How can a binder hold a surface where lysines, an arginine and several carboxylates are interspersed with only a few leucines and tyrosines? Burying nonpolar groups is generally favorable, but polar groups stripped of water need new partners. That was the problem posed to a nanobody by this site on a BlaI/MecI/CopY family transcriptional regulator from Eubacteriales. All structures, and all judgments of whether binding rose, fell or held, were computed rather than measured.

Target sequence: MNNKLSPTEYQFMEIIWEHPDGVSSFDIYNQFSQSLSAKSTILSRIVKKGYARCEHKGKQVYYYANLTKRDYEKLIIQEDIKQKMGFNSFQKLFAAFCGKKGLTENQANQLRKLIEEMEDDE

Starting nanobody, numbered sequentially like the target: QVQLVESGGGLVQPGGSLRLSCVASGFTISDSMMNWFRQAPGKEREFVAGVIVLFGRTYYADSVKGRFTVSRDDAKNTVYLQMNSLKPEDTGVYYCKRIDVYTGDDLWGQGTQVTVSS

Predicted starting complex, target first:
């Protein structure tokens, strides 16, 4: 997955997640030691990836999360599961398991629960 | 080919309503972050509203919160922006933007004009 937050981007994003009502670029920058241009680039990458947005409020730029930290973690986990299993949808996953006759009721239930866990917080 | 096509813009009086549509072709919106932006004459393009389709999570600029609603129709591969209580400051060209969740690649539509005239 090419759209994951880098470790540094994640640290900046954690500040944004801590402020559900928004946080200024100044307040973010004060928590990190990189140059101003590096910090601006990091925030720009987070916005480009779609996990945050920025809005002008007077002369300040404020950042807001587009999803919760929990939602981001689910997205990463769901993508990891899809990639490891080689399937893009429930139908492909289910068809691969059921392509051999005789899935037990327990196996079918375990598959159903896995799919539900992948989709519960949508 | 992949594209986004916006429609539903027009001229409306203050306090009126419009519903914009953004129809996606060449990909399914299920793996997308779908955002609306607008651009007034002489100003920069600004964020309006969006949805992370996988989670159904919507988010709004403060200036439109409570007046605008993002929704989607997965069967029609379409995202909507319902705009209520329109104000002259809502005037501009409205653009749909898609970000692929897996690659981060983005795509812009051509835009649709909204004019709120007092």
């Amino acid at each position: 997955m090419n759209n994951k937050l880098s470790p540094t981007e994640y640290q900046f994003m954690e500040i944004i997640w801590e402020h559900p009502d928004g946080v200024s670029s100044f307040d973010i920058y004060n928590q990190f030691s990189q140059s101003l241009s590096a910090k601006s680039t990091i925030l720009s990458r987070i916005v480009k990836k779609g996990y945050a947005r920025c809005e002008h409020k007077g002369k300040q730029v404020y950042y807001y999360a587009n999803l919760t930290k929990r939602d981001y973690e689910k997205l990463i986990i769901q993508e990891d599961i899809k990639q490891k299993m080689g399937f893009n949808s429930f139908q492909k996953l289910f068809a691969a398991f059921c392509g051999k006759k005789g899935l037990t009721e327990n196996q079918a239930n375990q598959l159903r629960k896995l799919i539900e866990e992948m989709e519960d917080d949508e | 080919q992949v594209q986004l096509v916006e429609s539903g813009g027009g001229l409306v009086q203050p306090g009126g309503s419009l519903r914009l549509s953004c129809v996606a072709s060449g990909f399914t919106i299920s793996d997308s972050m779908m955002n609306w932006f607008r651009q007034a004459p002489g100003k920069e393009r600004e964020f309006v509203a969006g949805v992370i389709v996988l989670f159904g999570r919507t988010y709004y600029a403060d200036s439109v919160k409570g007046r605008f609603t993002v929704s989607r129709d997965d069967a029609k591969n379409t995202v909507y922006l319902q705009m209520n209580s329109l104000k002259p400051e809502d005037t501009g060209v409205y653009y749909c933007k898609r970000i692929d969740v897996y690659t981060g690649d983005d795509l812009w539509g051509q835009g649709t004009q909204v004019t709120v005239s007092s």

The first step, D100A/Y102R in CDR3, gave a large predicted loss. Asp100 had only grazed target Asn3, whereas Tyr102 had paired its backbone with target Asn2 and Asn3 and rested against Glu79. The variant could not be placed reliably, and the effects of the two mutations could not be separated.

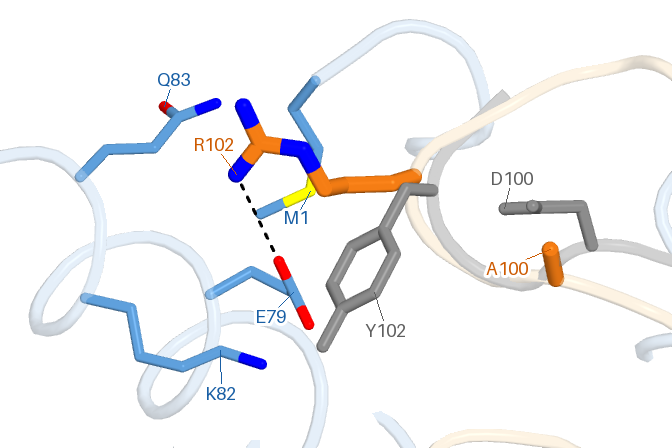
D100A/Y102R with target Met1, Glu79, Lys82 and Gln83, showing old side chains in gray, new ones in orange and target residues in blue. Each close-up shows one of several predicted models, with close polar atoms joined by dashes; the text goes by what most predictions agree on, which may be fewer bonds.

I52F, in CDR2, was predicted to bind far worse than the starting design. Ile52 had lain against the target loop at Asn66 and Leu67, and no dependable binding mode emerged with phenylalanine. The larger ring may have been hard to accommodate in this particular background.

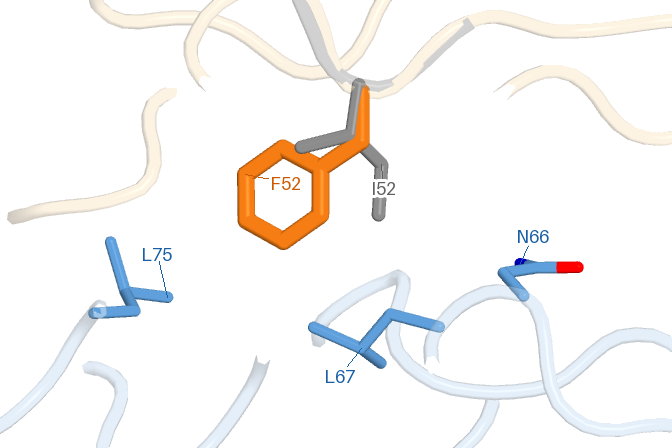
I52F laid onto the earlier design's pose, with target Asn66, Leu67 and Leu75.

The CDR3 mutation I99Q was expected to enhance affinity. Isoleucine had leaned on target Lys49, while glutamine hydrogen-bonded to the backbone of target Lys48. An amide can satisfy a main-chain polar group as a hydrocarbon cannot, which plausibly explained the gain. This variant became the current lead.

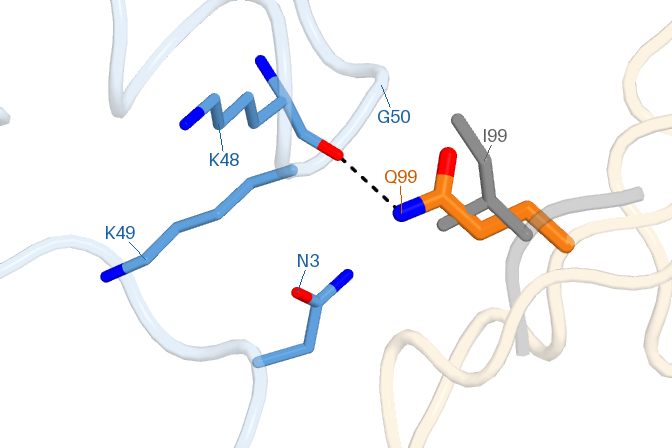
I99Q with target Asn3, Lys48, Lys49 and Gly50.

Next came R57K/Y59W in CDR2, a large predicted loss. Arg57 had contacted target Leu67 and formed a salt bridge with Asp71, and Tyr59 had lain against target Arg53 and Asn66. Although charge and aromaticity were conserved, no convincing complex resulted. Side-chain shape probably mattered at one or both positions.

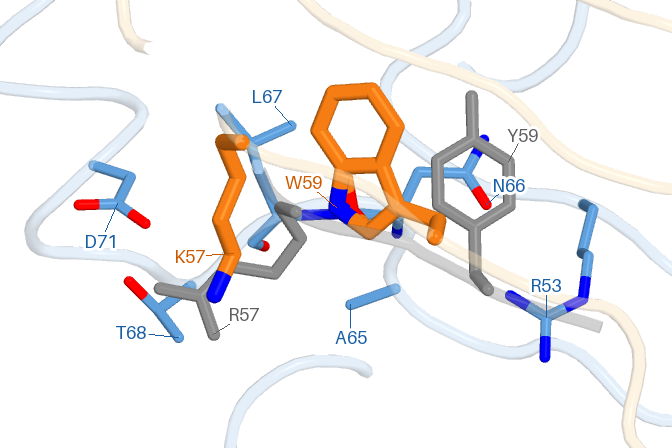
R57K/Y59W with target Arg53, Asn66, Leu67 and Asp71.

M33Q, in CDR1, was expected to reduce affinity sharply. Met33 had covered target Gly50 and Tyr51. Glutamine instead hydrogen-bonded to target Asn66 and the backbone of target Val47 and Ala52, but with the nanobody docked differently. The new bonds apparently did not compensate for leaving the original arrangement.

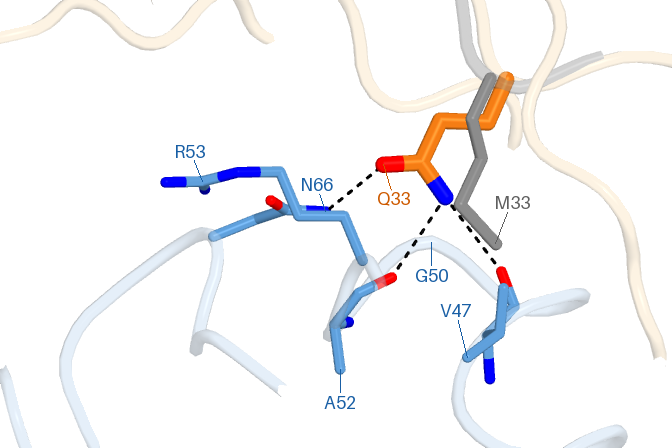
M33Q, with the old binder laid onto the new pose, beside target Val47, Gly50, Ala52 and Asn66.

With Y102S, the nanobody was predicted to bind much worse. Serine hydrogen-bonded to target Glu79 but gave up tyrosine's packing against Leu75 and Glu79 and its backbone pairing with Asn2 and Asn3. Binder Gln99 gained contact with target Lys49, while Ile52 and Tyr59 parted from target Asn66 and Arg53, respectively. A larger side chain here may have helped seat the wider interface.

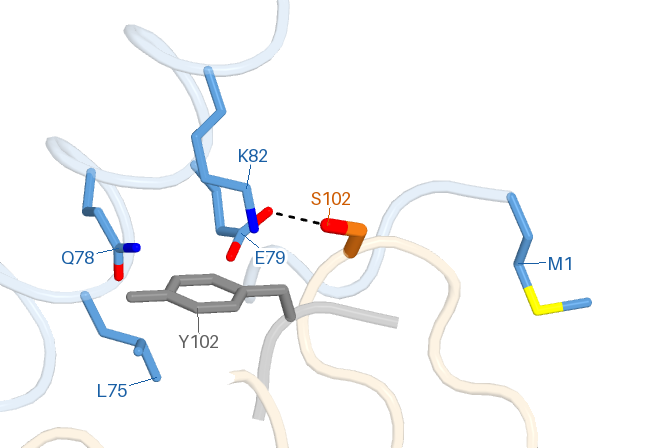
Y102S with target Leu75, Gln78, Glu79 and Lys82.

Y59L also brought a large predicted loss. With leucine replacing the ring that had met target Arg53 and Asn66, the nanobody had no reliable placement. A flat aromatic face suits the planar groups of arginine and asparagine, and a branched aliphatic chain was probably a poor substitute.

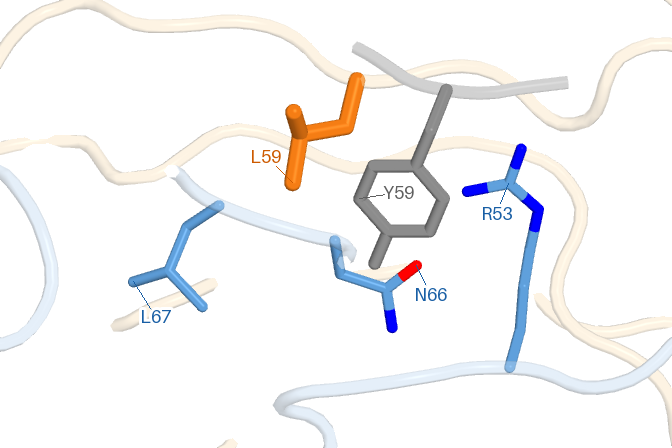
Y59L with target Arg53, Asn66 and Leu67.

L54K/D106Q, spanning CDR2 and CDR3, yielded a predicted gain. Leu54 had only brushed target Leu75 and Gln78, whereas lysine settled against Leu75, presumably through its methylene chain. Asp106 had lacked a steady partner, but glutamine hydrogen-bonded to the backbone of target Lys48. Binder Gln99 added a bond to the backbone of target Lys49, while binder Tyr60 lost its backbone bond to target Arg53. Neither mutation could be credited alone, and both entered the current lead.

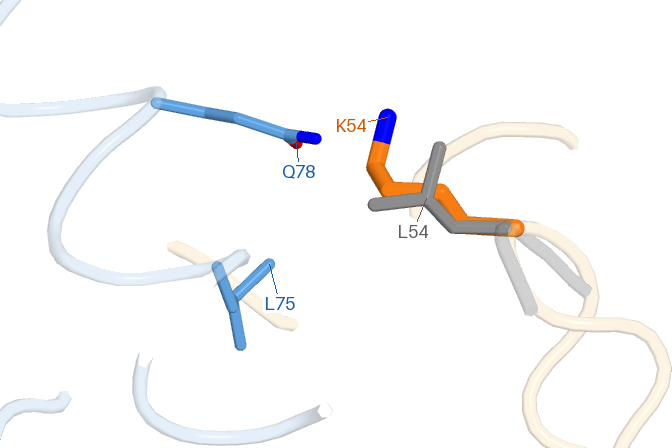
L54K with target Leu75 and Gln78.

M33V was predicted to bind far worse. Methionine's fit against target Gly50 and Tyr51 gave way to an uncertain complex. Since both polar glutamine and short, branched valine fared poorly, the position seemed to need reach as well as nonpolar character.

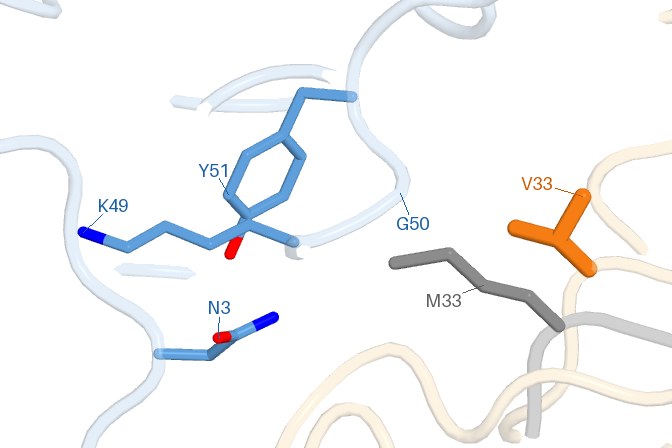
M33V with target Asn3, Lys49, Gly50 and Tyr51.

D100L left predicted affinity essentially unchanged. Leucine, like aspartate, only skimmed target Asn3, although the backbone bond from binder Tyr60 to target Arg53 returned. The charge at this peripheral position appeared dispensable, and the mutation was not kept.

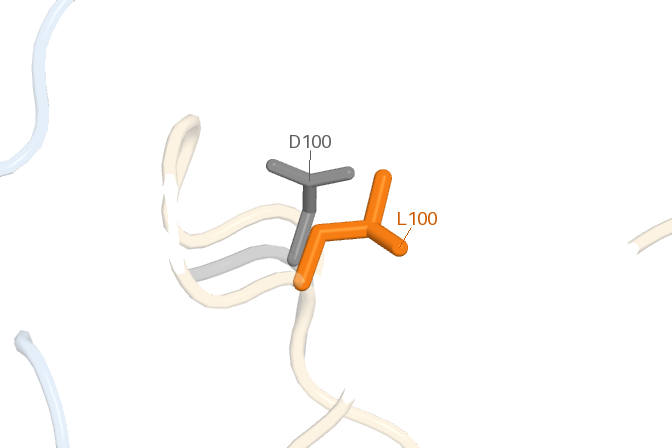
D100L, with no target residue near enough to draw.

In CDR3, V101H was expected to reduce affinity greatly. Histidine touched target Leu75 as valine had, and binder Tyr60 regained its bond to target Arg53, but Ile52 lost contact with target Asn66 and Leu67. The larger, more polar ring may have shifted the nanobody at the expense of CDR2.

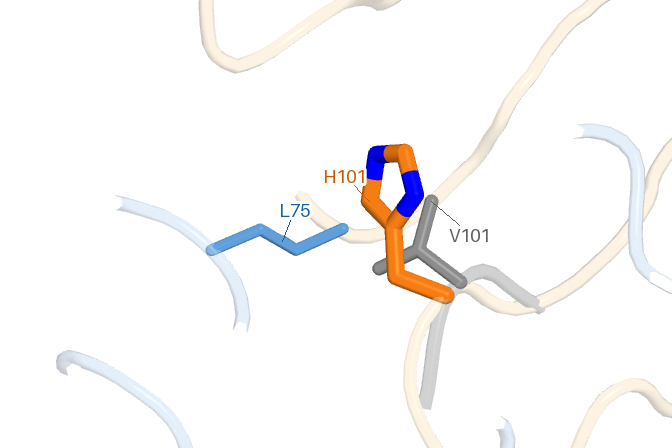
V101H with target Leu75.

The next step, Y59F/G104P, produced a large predicted loss. It removed the hydroxyl from the ring beside target Arg53 and Asn66 and stiffened CDR3 where glycine had grazed target Asn3. No trustworthy complex was obtained, so contacts could not show which mutation was responsible.

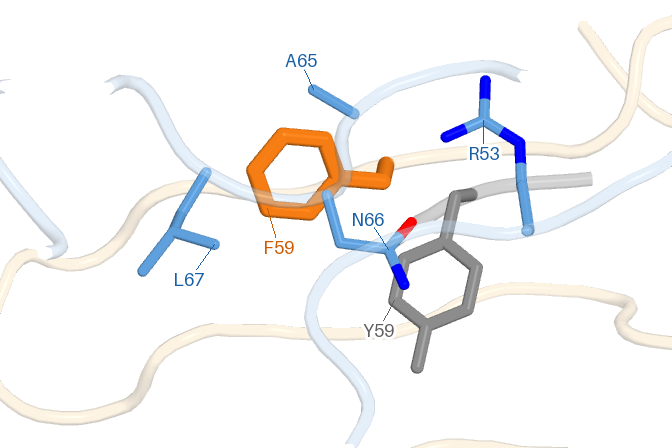
Y59F with target Arg53, Ala65, Asn66 and Leu67.

T58P, in CDR2, was predicted to bind better and joined the current lead. Neither threonine nor proline made steady contact with the target, but binder Phe55 replaced Arg57 against target Leu67. Proline restricts the backbone and may have favored a useful loop shape, though the contacts alone did not explain the gain.

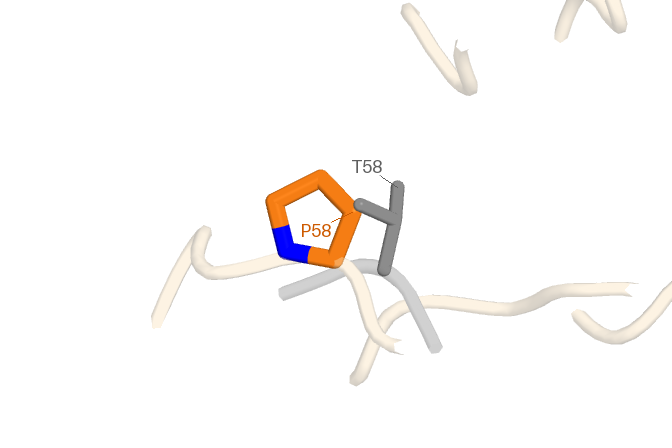
T58P, with no target residue near enough to draw.

G104P alone was expected to reduce affinity severely. Proline reached target Asn2, where glycine had hardly touched Asn3. However, binder Gln99 lost its bonds to the backbone of target Lys48 and Lys49, and Val101 lost its backbone bond to target Asn3. CDR3 probably relied on a conformation open to glycine but closed to proline.

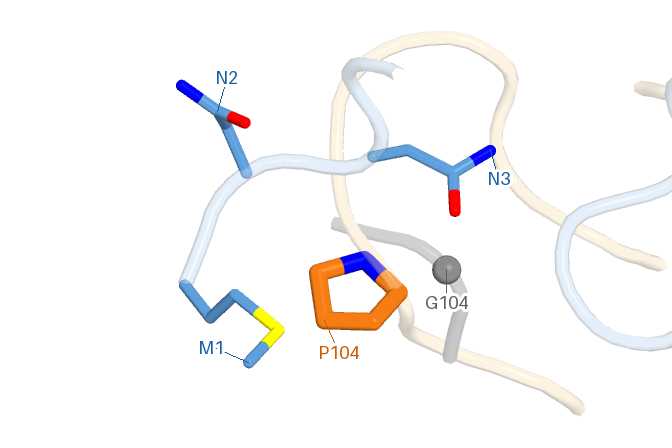
G104P with target Met1, Asn2 and Asn3.

Tried again on the current lead, I52F was predicted to bind about equally well and was not retained. The ring kept isoleucine's contacts with target Asn66 and Leu67 and took over target Tyr51 from binder Met33. Phe55 moved from target Leu67 to Lys74 and Leu75, and binder Tyr60 bonded to target Arg53 again. The intervening mutations had apparently made a once costly substitution tolerable.

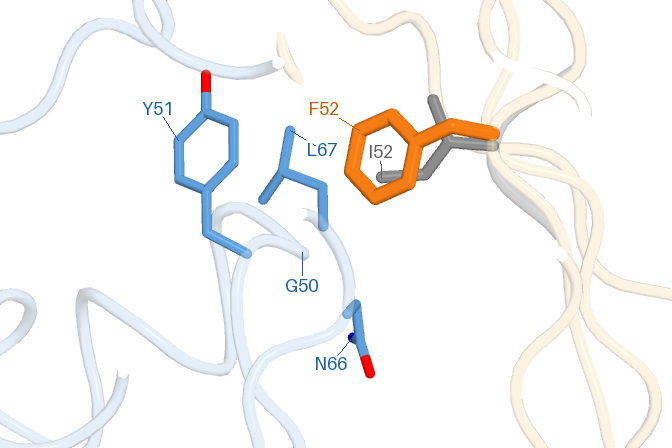
I52F with target Gly50, Tyr51, Asn66 and Leu67.

Y59F/Y102K gave a predicted loss. Phe59 preserved the contacts with target Arg53 and Asn66, and binder Arg57 regained its salt bridge to target Asp71. Lys102 kept the backbone pairing and the contact with target Glu79, but lost Leu75 and brought a positive charge near target Lys82. Lost packing and repulsion were plausible causes, although the missing hydroxyl at binder position 59 could also have contributed.

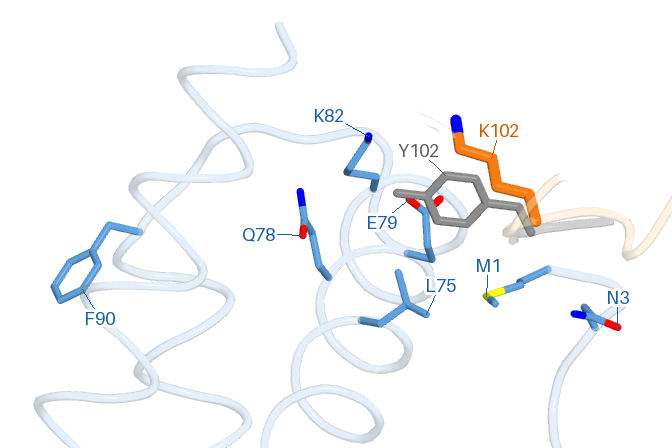
Y102K with target Asn3, Leu75, Glu79 and Lys82.

The best design overall carried L54K/T58P/I99Q/D106Q. It was predicted to bind far better than the starting nanobody, with a confidently modelled interface.

Final sequence: QVQLVESGGGLVQPGGSLRLSCVASGFTISDSMMNWFRQAPGKEREFVAGVIVKFGRPYYADSVKGRFTVSRDDAKNTVYLQMNSLKPEDTGVYYCKRQDVYTGDQLWGQGTQVTVSS

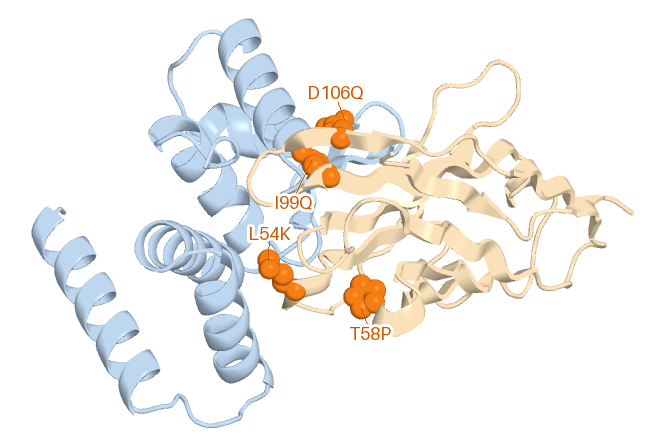
The whole final complex, with the target pale blue, the binder pale orange and side chains that differ from the start as orange spheres.

Taken together, the predictions favored well-fitted packing against the target's loops and adjoining strand: a long nonpolar side chain at binder position 33 for target Gly50 and Tyr51, a hydrophobic one at 52, most reliably isoleucine, for target Asn66 and Leu67, and tyrosine at 59 for target Arg53 and Asn66. Binder Lys54, Val101 and Tyr102 gathered around target Leu75, with the latter two also making backbone bonds to the target's N-terminus. Glutamine at 99, joined by another at 106, supplied amides to the target backbone around Lys48. Binder Phe55 met target Leu67 and Asp71, while framework Phe47 and Asp62 engaged target Arg53 and Lys57, respectively, although these three were never varied.

The predictions favored proline at binder position 58 but glycine at 104, and tolerated leucine at 100. They argued against a short or polar residue at 33, an aliphatic replacement for the ring at 59, histidine at 101, and a small or, less certainly, positively charged residue at 102.